Scientist: What is the target, and where does the binder sit?

Colleague: It is an HTH cro/C1-type domain-containing protein from Alphaproteobacteria, possibly just one domain. The binder, a nanobody, sits on a mostly helical surface of hydrophobic, polar and charged residues. All structures and outcomes here are computed, not measured.

Scientist: The target sequence is: MSKDEFRQLRANLGMSRIECAKYLGLSSAEDIILFENGTSDIKPEYTKILAVLDSKIETAVILEVDLFSQSAERNVILVRFLTDDEFALYEPEFFDELGSASVHGAFVRRTKRAIERIGGEVTVAYMDSEFYQTWLSVNDFDDSREIRVTWVRQQIRGLAK

The starting nanobody is: QVQLQESGGGLVQAGGSLKLSCTASGLPISNIAVGWFRQIARKKREFVASISSSTGRTNYLDSVKGRFIISRDDAKNTLYLQMNSLKPEDTAVYYCAALSFMSKGTNPEDNFYWGQGTQVTVSS

Predicted starting complex, target first:
């Protein structure tokens, strides 16, 4: 894989150089800089790891577009996370598959574009754990994907006023 | 178009065995978490077993642990559930499912992509 292809793949996965180094088990972002400026050769094992991750995202996007196409729902809400800890807290199974909130963000971005191309409307909202957890407690709700979507919709209705 | 097609259900006597299959088309199961759910009459669908695409780690409902074995064959794009020592309580419609990575609407069943289901009936 060329240095330019490597940089493009990392960017498409939503990874900073620091995050990419961590994901590949490398010492620092400097290792990634040296790959992307052509100073160091890029081992095929690193490109394979990133290509597999990109393939997992592509598969997830295909599934979500197919589900949207079969649904009557035209307005989709996608919840996103600022940190890996927050992502792992709310989506532990998805975290096990992707390993990073930034990579999940790449999935969200790609899914939004794909749904919009076929006439859907997509709202992306970041989780705010302190607000959301307080809101759950006040309303005596248990956490679920369904309840997170309800929470986001209430915020949208409040803003529309 | 994504499809999950279950097969292998049927009638079996208590203590018997069945092997369910789920063949996927339109996506490689090697890239996504997949599992089995079941619906006992008029109840909510309950989790039975899952297998991670990243680690191959399996999880089971406590009441089937040691009796049911989930596996997959990525080359055939097929998920399996080997069901041994079957009990009448295992009578249900069994569904193959792929984990949806989006929160959609208010209906919990929208969090999974579902197959059509296959009936398993265990007689006394």

Numbering runs sequentially along each chain, and every mutation is in the binder. In the first trial, does S53N in CDR2 change its hold on the target?

Colleague: Yes, its predicted hold is far weaker. The serine hydrogen-bonds to target K56 and E97. The larger asparagine may not fit there, but the variant cannot be placed reliably, so that is a guess. The start remains the running best.

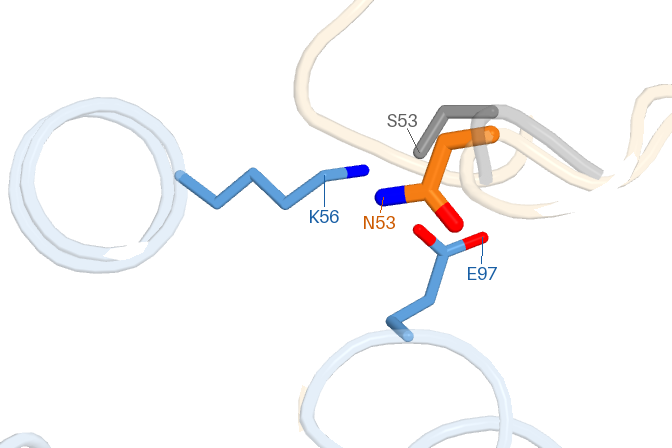
S53N near target K56 and E97, laid onto the earlier pose, with the old side chain gray, the new one orange and target residues blue. Dashes in these pictures mark polar contacts in a single prediction; the discussion ignores those that don't recur across predictions.

Scientist: What does A33R in CDR1 do to complex formation?

Colleague: Complex formation is predicted to be favored. Alanine only rests against target E97, while arginine keeps that contact and forms salt bridges with D96 and E97. A long, positive side chain seems to suit this acidic patch. This becomes the running best.

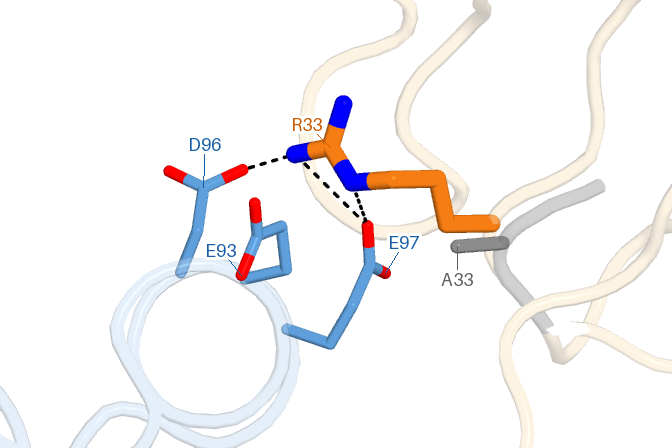
A33R with target E93, D96 and E97.

Scientist: Is S52K in CDR2 tolerated without loss of affinity?

Colleague: No, predicted affinity falls. Lysine gains a salt bridge with target D96 but gives up serine's hydrogen bond to E97, and binder S54 loses its bond to the E97 backbone. The added charge apparently cannot replace those bonds, and serine stays.

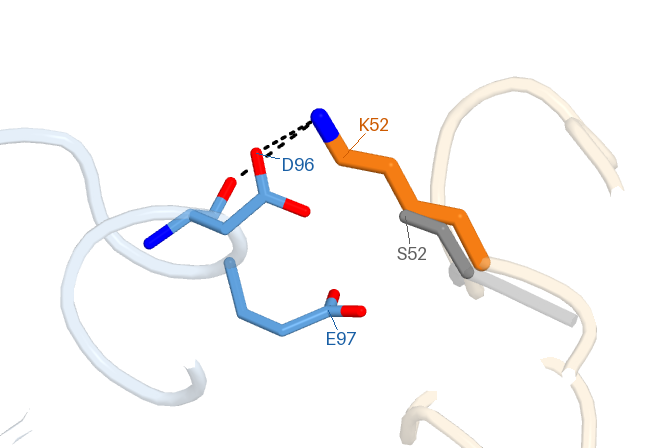
S52K with target D96 and E97.

Scientist: If we swap in Y113W in CDR3, does the binder hold on any differently?

Colleague: Yes, it is expected to lose some hold. Tyrosine lies against target L63 and L67, and tryptophan also touches D66 and Q70. That broader contact doesn't explain the loss. Tyrosine is kept.

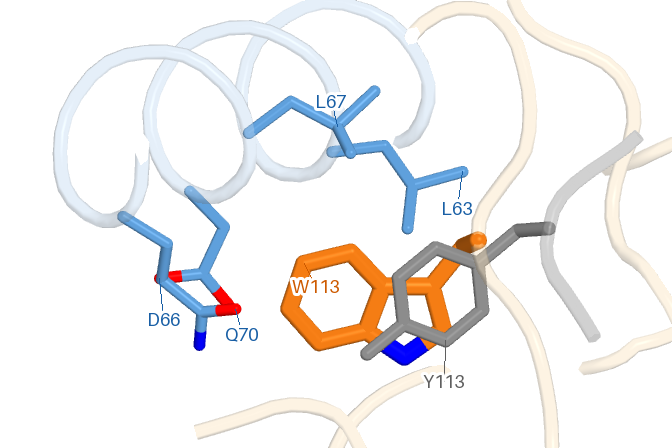
Y113W with target L63, D66, L67 and Q70.

Scientist: How should T106L in CDR3 affect complex formation?

Colleague: It is predicted to leave it about the same. Threonine grazes target E146, and leucine only brushes E146 and R153. Elsewhere CDR3 gains packing but loses backbone hydrogen bonds to target E64 and R145, changes that may cancel. The running best keeps threonine.

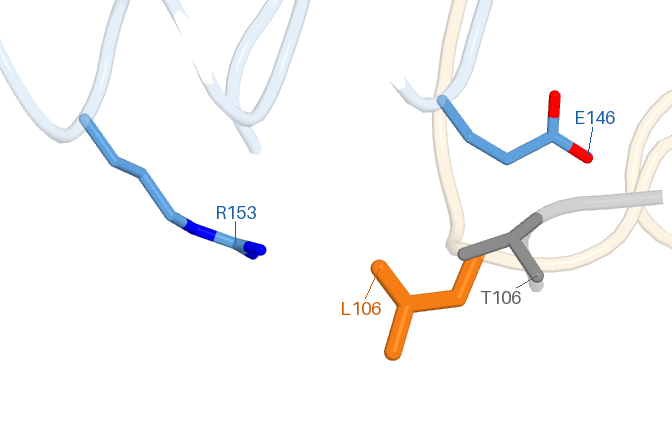
T106L with target E146 and R153, the old binder laid onto the new pose.

Scientist: Can the binder take R33E without losing affinity?

Colleague: No, computed affinity drops sharply. The salt bridges vanish, and glutamate puts a negative charge near target E93 and E97. CDR2 also loses hydrogen bonds to target K56 and E97. Together with A33R, this suggests that charge matters here, and arginine stays.

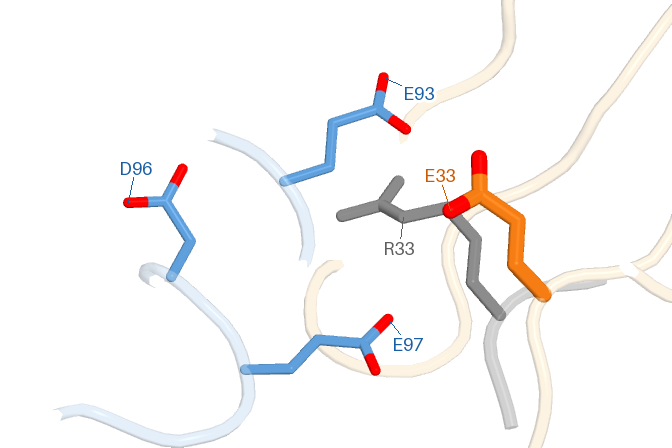
R33E with target E93, D96 and E97.

Scientist: Does P108S in CDR3 alter the binder's grip?

Colleague: Yes, it is predicted to hold on better. Neither residue makes a lasting contact with the target, so contacts offer no explanation. Removing proline's backbone constraint might let the loop settle more comfortably. P108S joins A33R in the running best.

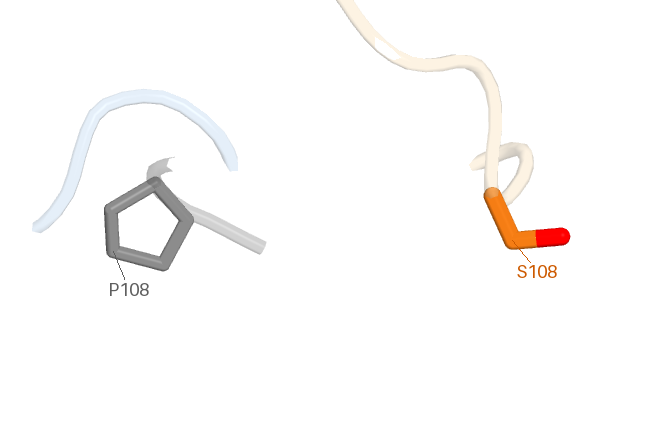
P108S, the old binder laid onto the new pose, with no target residue close enough to draw.

Scientist: What is the prediction for complex formation with F101R in CDR3?

Colleague: It is predicted to be strongly disfavored. Phenylalanine nestles among target A60, F94, E97 and F107. Arginine still touches both aromatic rings and forms a salt bridge with E97, but sits near the target's positive R145. Binder R33 also trades its bridges with target D96 and E97 for one with E93. This spot seems to prefer an uncharged ring, and the mutation is dropped.

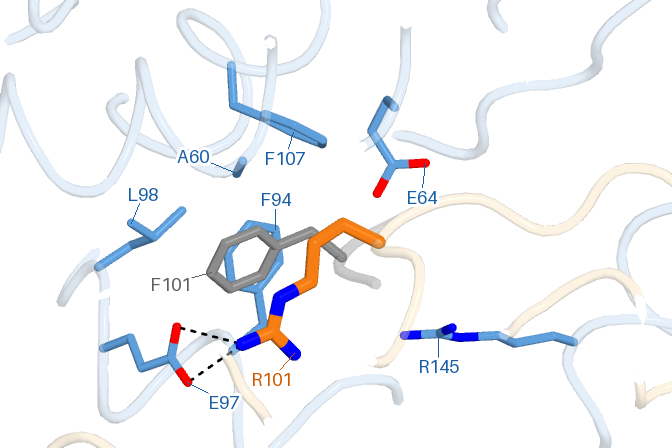
F101R with target A60, E64, F94, E97, L98, F107 and R145.

Scientist: Is M102K, next along the loop, tolerated?

Colleague: No, much of the predicted affinity is lost. Methionine lies against target E64. Lysine forms no salt bridge with that acid and merely skims target R145. The position probably needs nonpolar packing, so methionine remains.

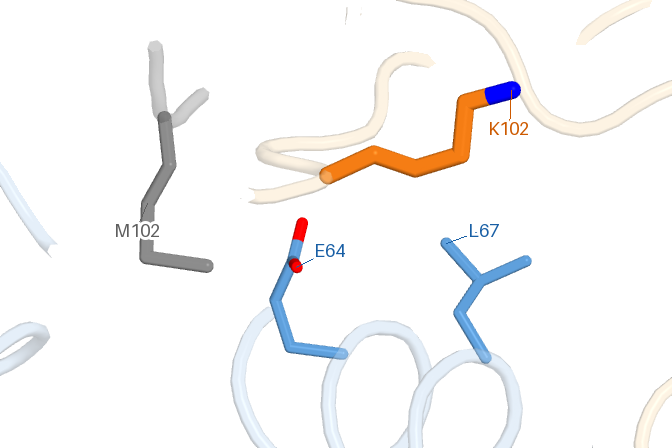
M102K with target E64 and L67, the old binder laid onto the new pose.

Scientist: With L27N in CDR1, does the binder hold on differently?

Colleague: Yes, its modelled hold is far weaker. Leucine leans on target T59 and L63, a contact that polar asparagine would probably serve poorly, though the variant has no dependable pose to confirm this. Leucine stays.

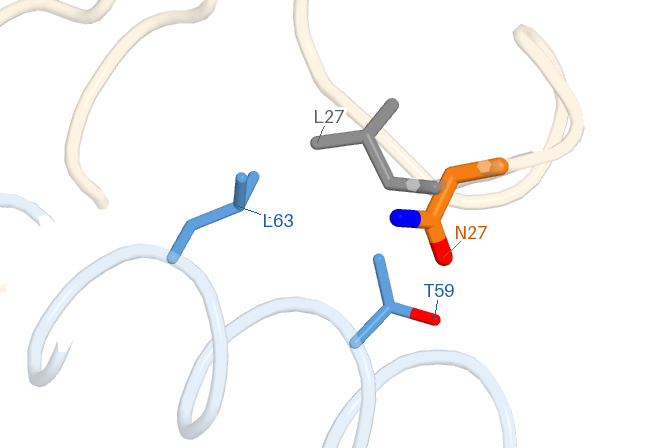
L27N with target T59 and L63.

Scientist: How does S53A affect complex formation?

Colleague: It is predicted to favor it. Alanine loses the hydroxyl's bond to target E97, but its backbone now bonds to both K56 and E97. Binder F101 gains contacts with target L78 and R145, while binder S100 loses a bond to target E64. Given the asparagine result, small size may matter more than polarity here. S53A enters the running best.

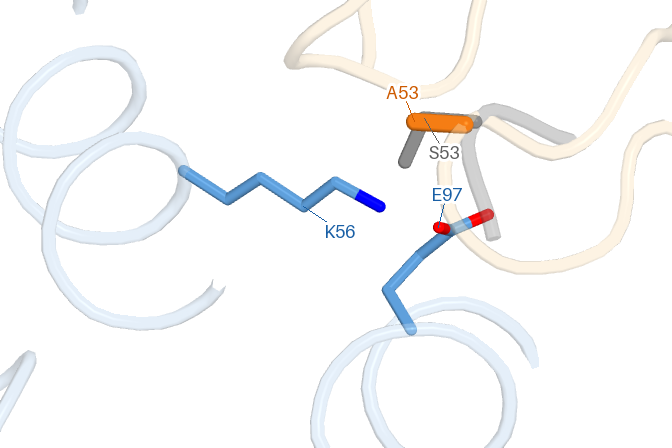
S53A with target K56 and E97.

Scientist: Does T106I preserve affinity?

Colleague: No, predicted affinity falls steeply. Threonine's faint contact with target E146 disappears, and binder L27, A53 and L99 lose contacts with target L63, K56 and E93, respectively, though others form. Since leucine is tolerated in the earlier trial, hydrophobicity alone is an unlikely cause, and the size of the loss is unexplained. Threonine is retained.

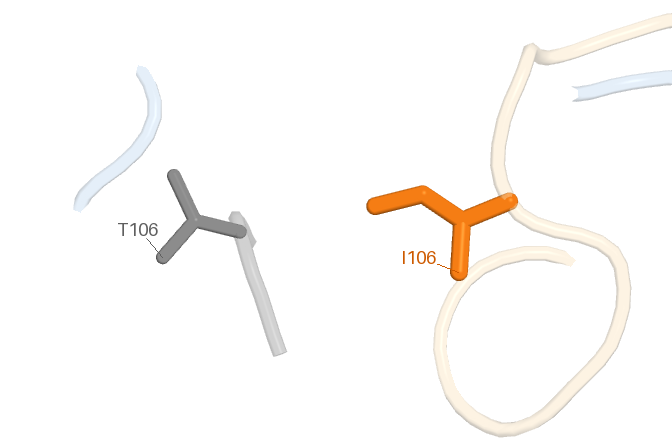
T106I, the old binder laid onto the new pose, with no target residue close enough to draw.

Scientist: What happens to complex formation with S100H in CDR3?

Colleague: It is predicted to be heavily disfavored. Histidine keeps serine's backbone bond to target R145 and adds packing against L63, E64 and L67, but binder A53 loses its backbone bond to target K56. The bulkier ring may nudge the binder out of position. Serine stays.

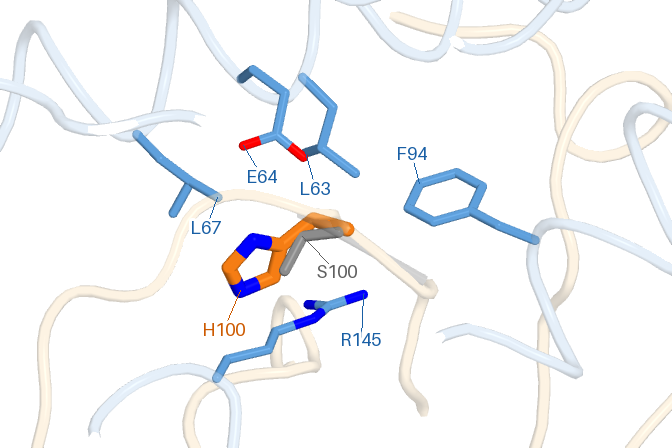
S100H with target L63, E64, L67, F94 and R145.

Scientist: Is S52T tolerated without loss of affinity?

Colleague: No, the computed loss is large. Threonine hardly reaches target E97, which serine hydrogen-bonds, and binder R33 swaps its bridges with target D96 and E97 for one with E93. As with lysine, losing the serine's bond seems costly. The running best is unchanged.

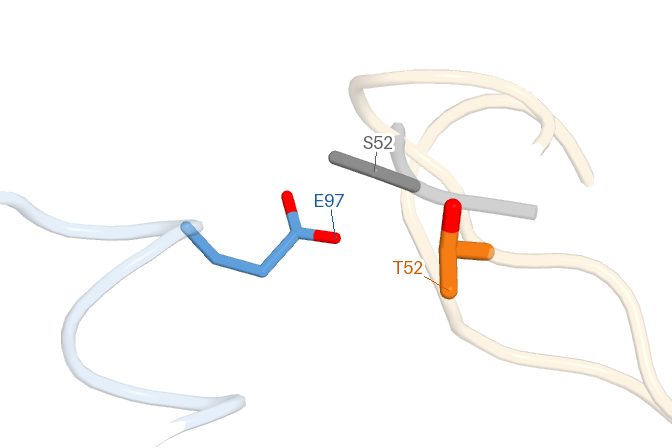
S52T with target E97.

Scientist: If we swap in S54T in CDR2, does the hold change?

Colleague: Not really; the predicted hold is about the same. Threonine preserves serine's packing and hydrogen bonds with target E97 and adds a bond to K56. There seems to be room for the methyl group, but it brings no clear benefit and is not carried forward.

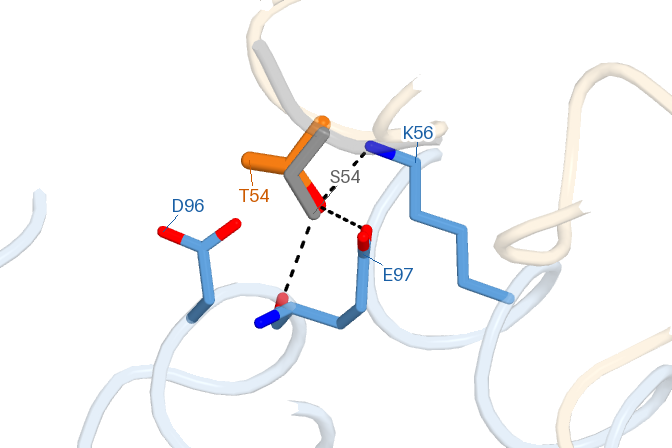
S54T with target K56, D96 and E97.

Scientist: With S53A now in place, what does F101R do to complex formation?

Colleague: It is again predicted to be strongly disfavored. Arginine loses phenylalanine's contacts with target L78, E91 and H104 and the backbone bond to R145. Its salt bridge with target E97 apparently cannot offset that loss and the like charge of R145. Phenylalanine stays.

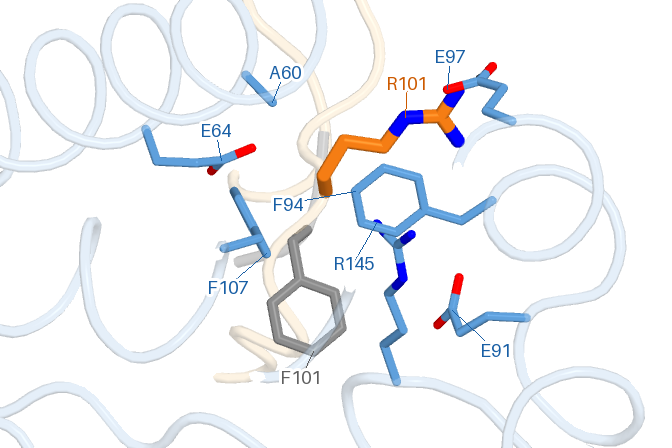
F101R with target A60, E64, E91, F94, E97, F107 and R145.

Scientist: Is A98R, at the base of CDR3, tolerated?

Colleague: No, expected affinity is far lower, and the mutation is set aside. Alanine only just reaches target L63. Arginine may be too large for this spot, but without a trustworthy pose the cause is uncertain.

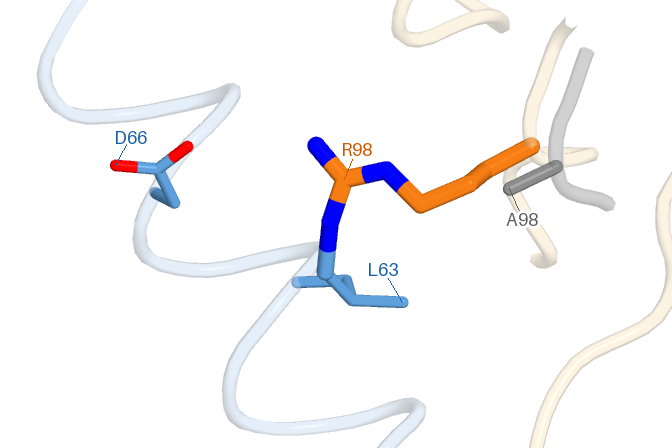
A98R with target L63 and D66.

Scientist: Which design is best overall?

Colleague: The one carrying A33R, S53A and P108S. It is predicted to bind far better than the start, with a confidently modelled interface. Its sequence is: QVQLQESGGGLVQAGGSLKLSCTASGLPISNIRVGWFRQIARKKREFVASISASTGRTNYLDSVKGRFIISRDDAKNTLYLQMNSLKPEDTAVYYCAALSFMSKGTNSEDNFYWGQGTQVTVSS

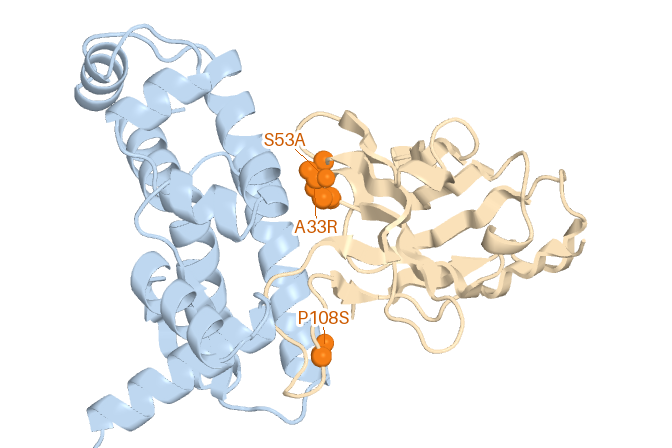
The final complex, target pale blue and binder pale orange, with the A33R, S53A and P108S side chains as orange spheres.

Scientist: So what does this target want from a binder?

Colleague: At the target's acidic D96 and E97, the predictions favor a positive binder R33 beside a compact CDR2: serine at 52 for its hydrogen bond, alanine at 53, and serine or threonine at 54.

On the hydrophobic surface, they favor uncharged packing. Binder F101 meets target F94 and F107, binder M102 meets target F68, V76, L78 and I115, and binder L27 and Y113 cover target L63. The CDR3 backbone adds hydrogen bonds to target E64 and R145, and serine is preferred over proline at binder position 108 despite making no lasting contact.

The predictions argue against a negative charge at binder position 33, positive charges at 101 or 102, asparagine at 27, isoleucine at 106, and extra bulk at 52, 53, 98, 100 or 113. An added contact or salt bridge is no guarantee of better predicted binding, especially when it displaces existing ones.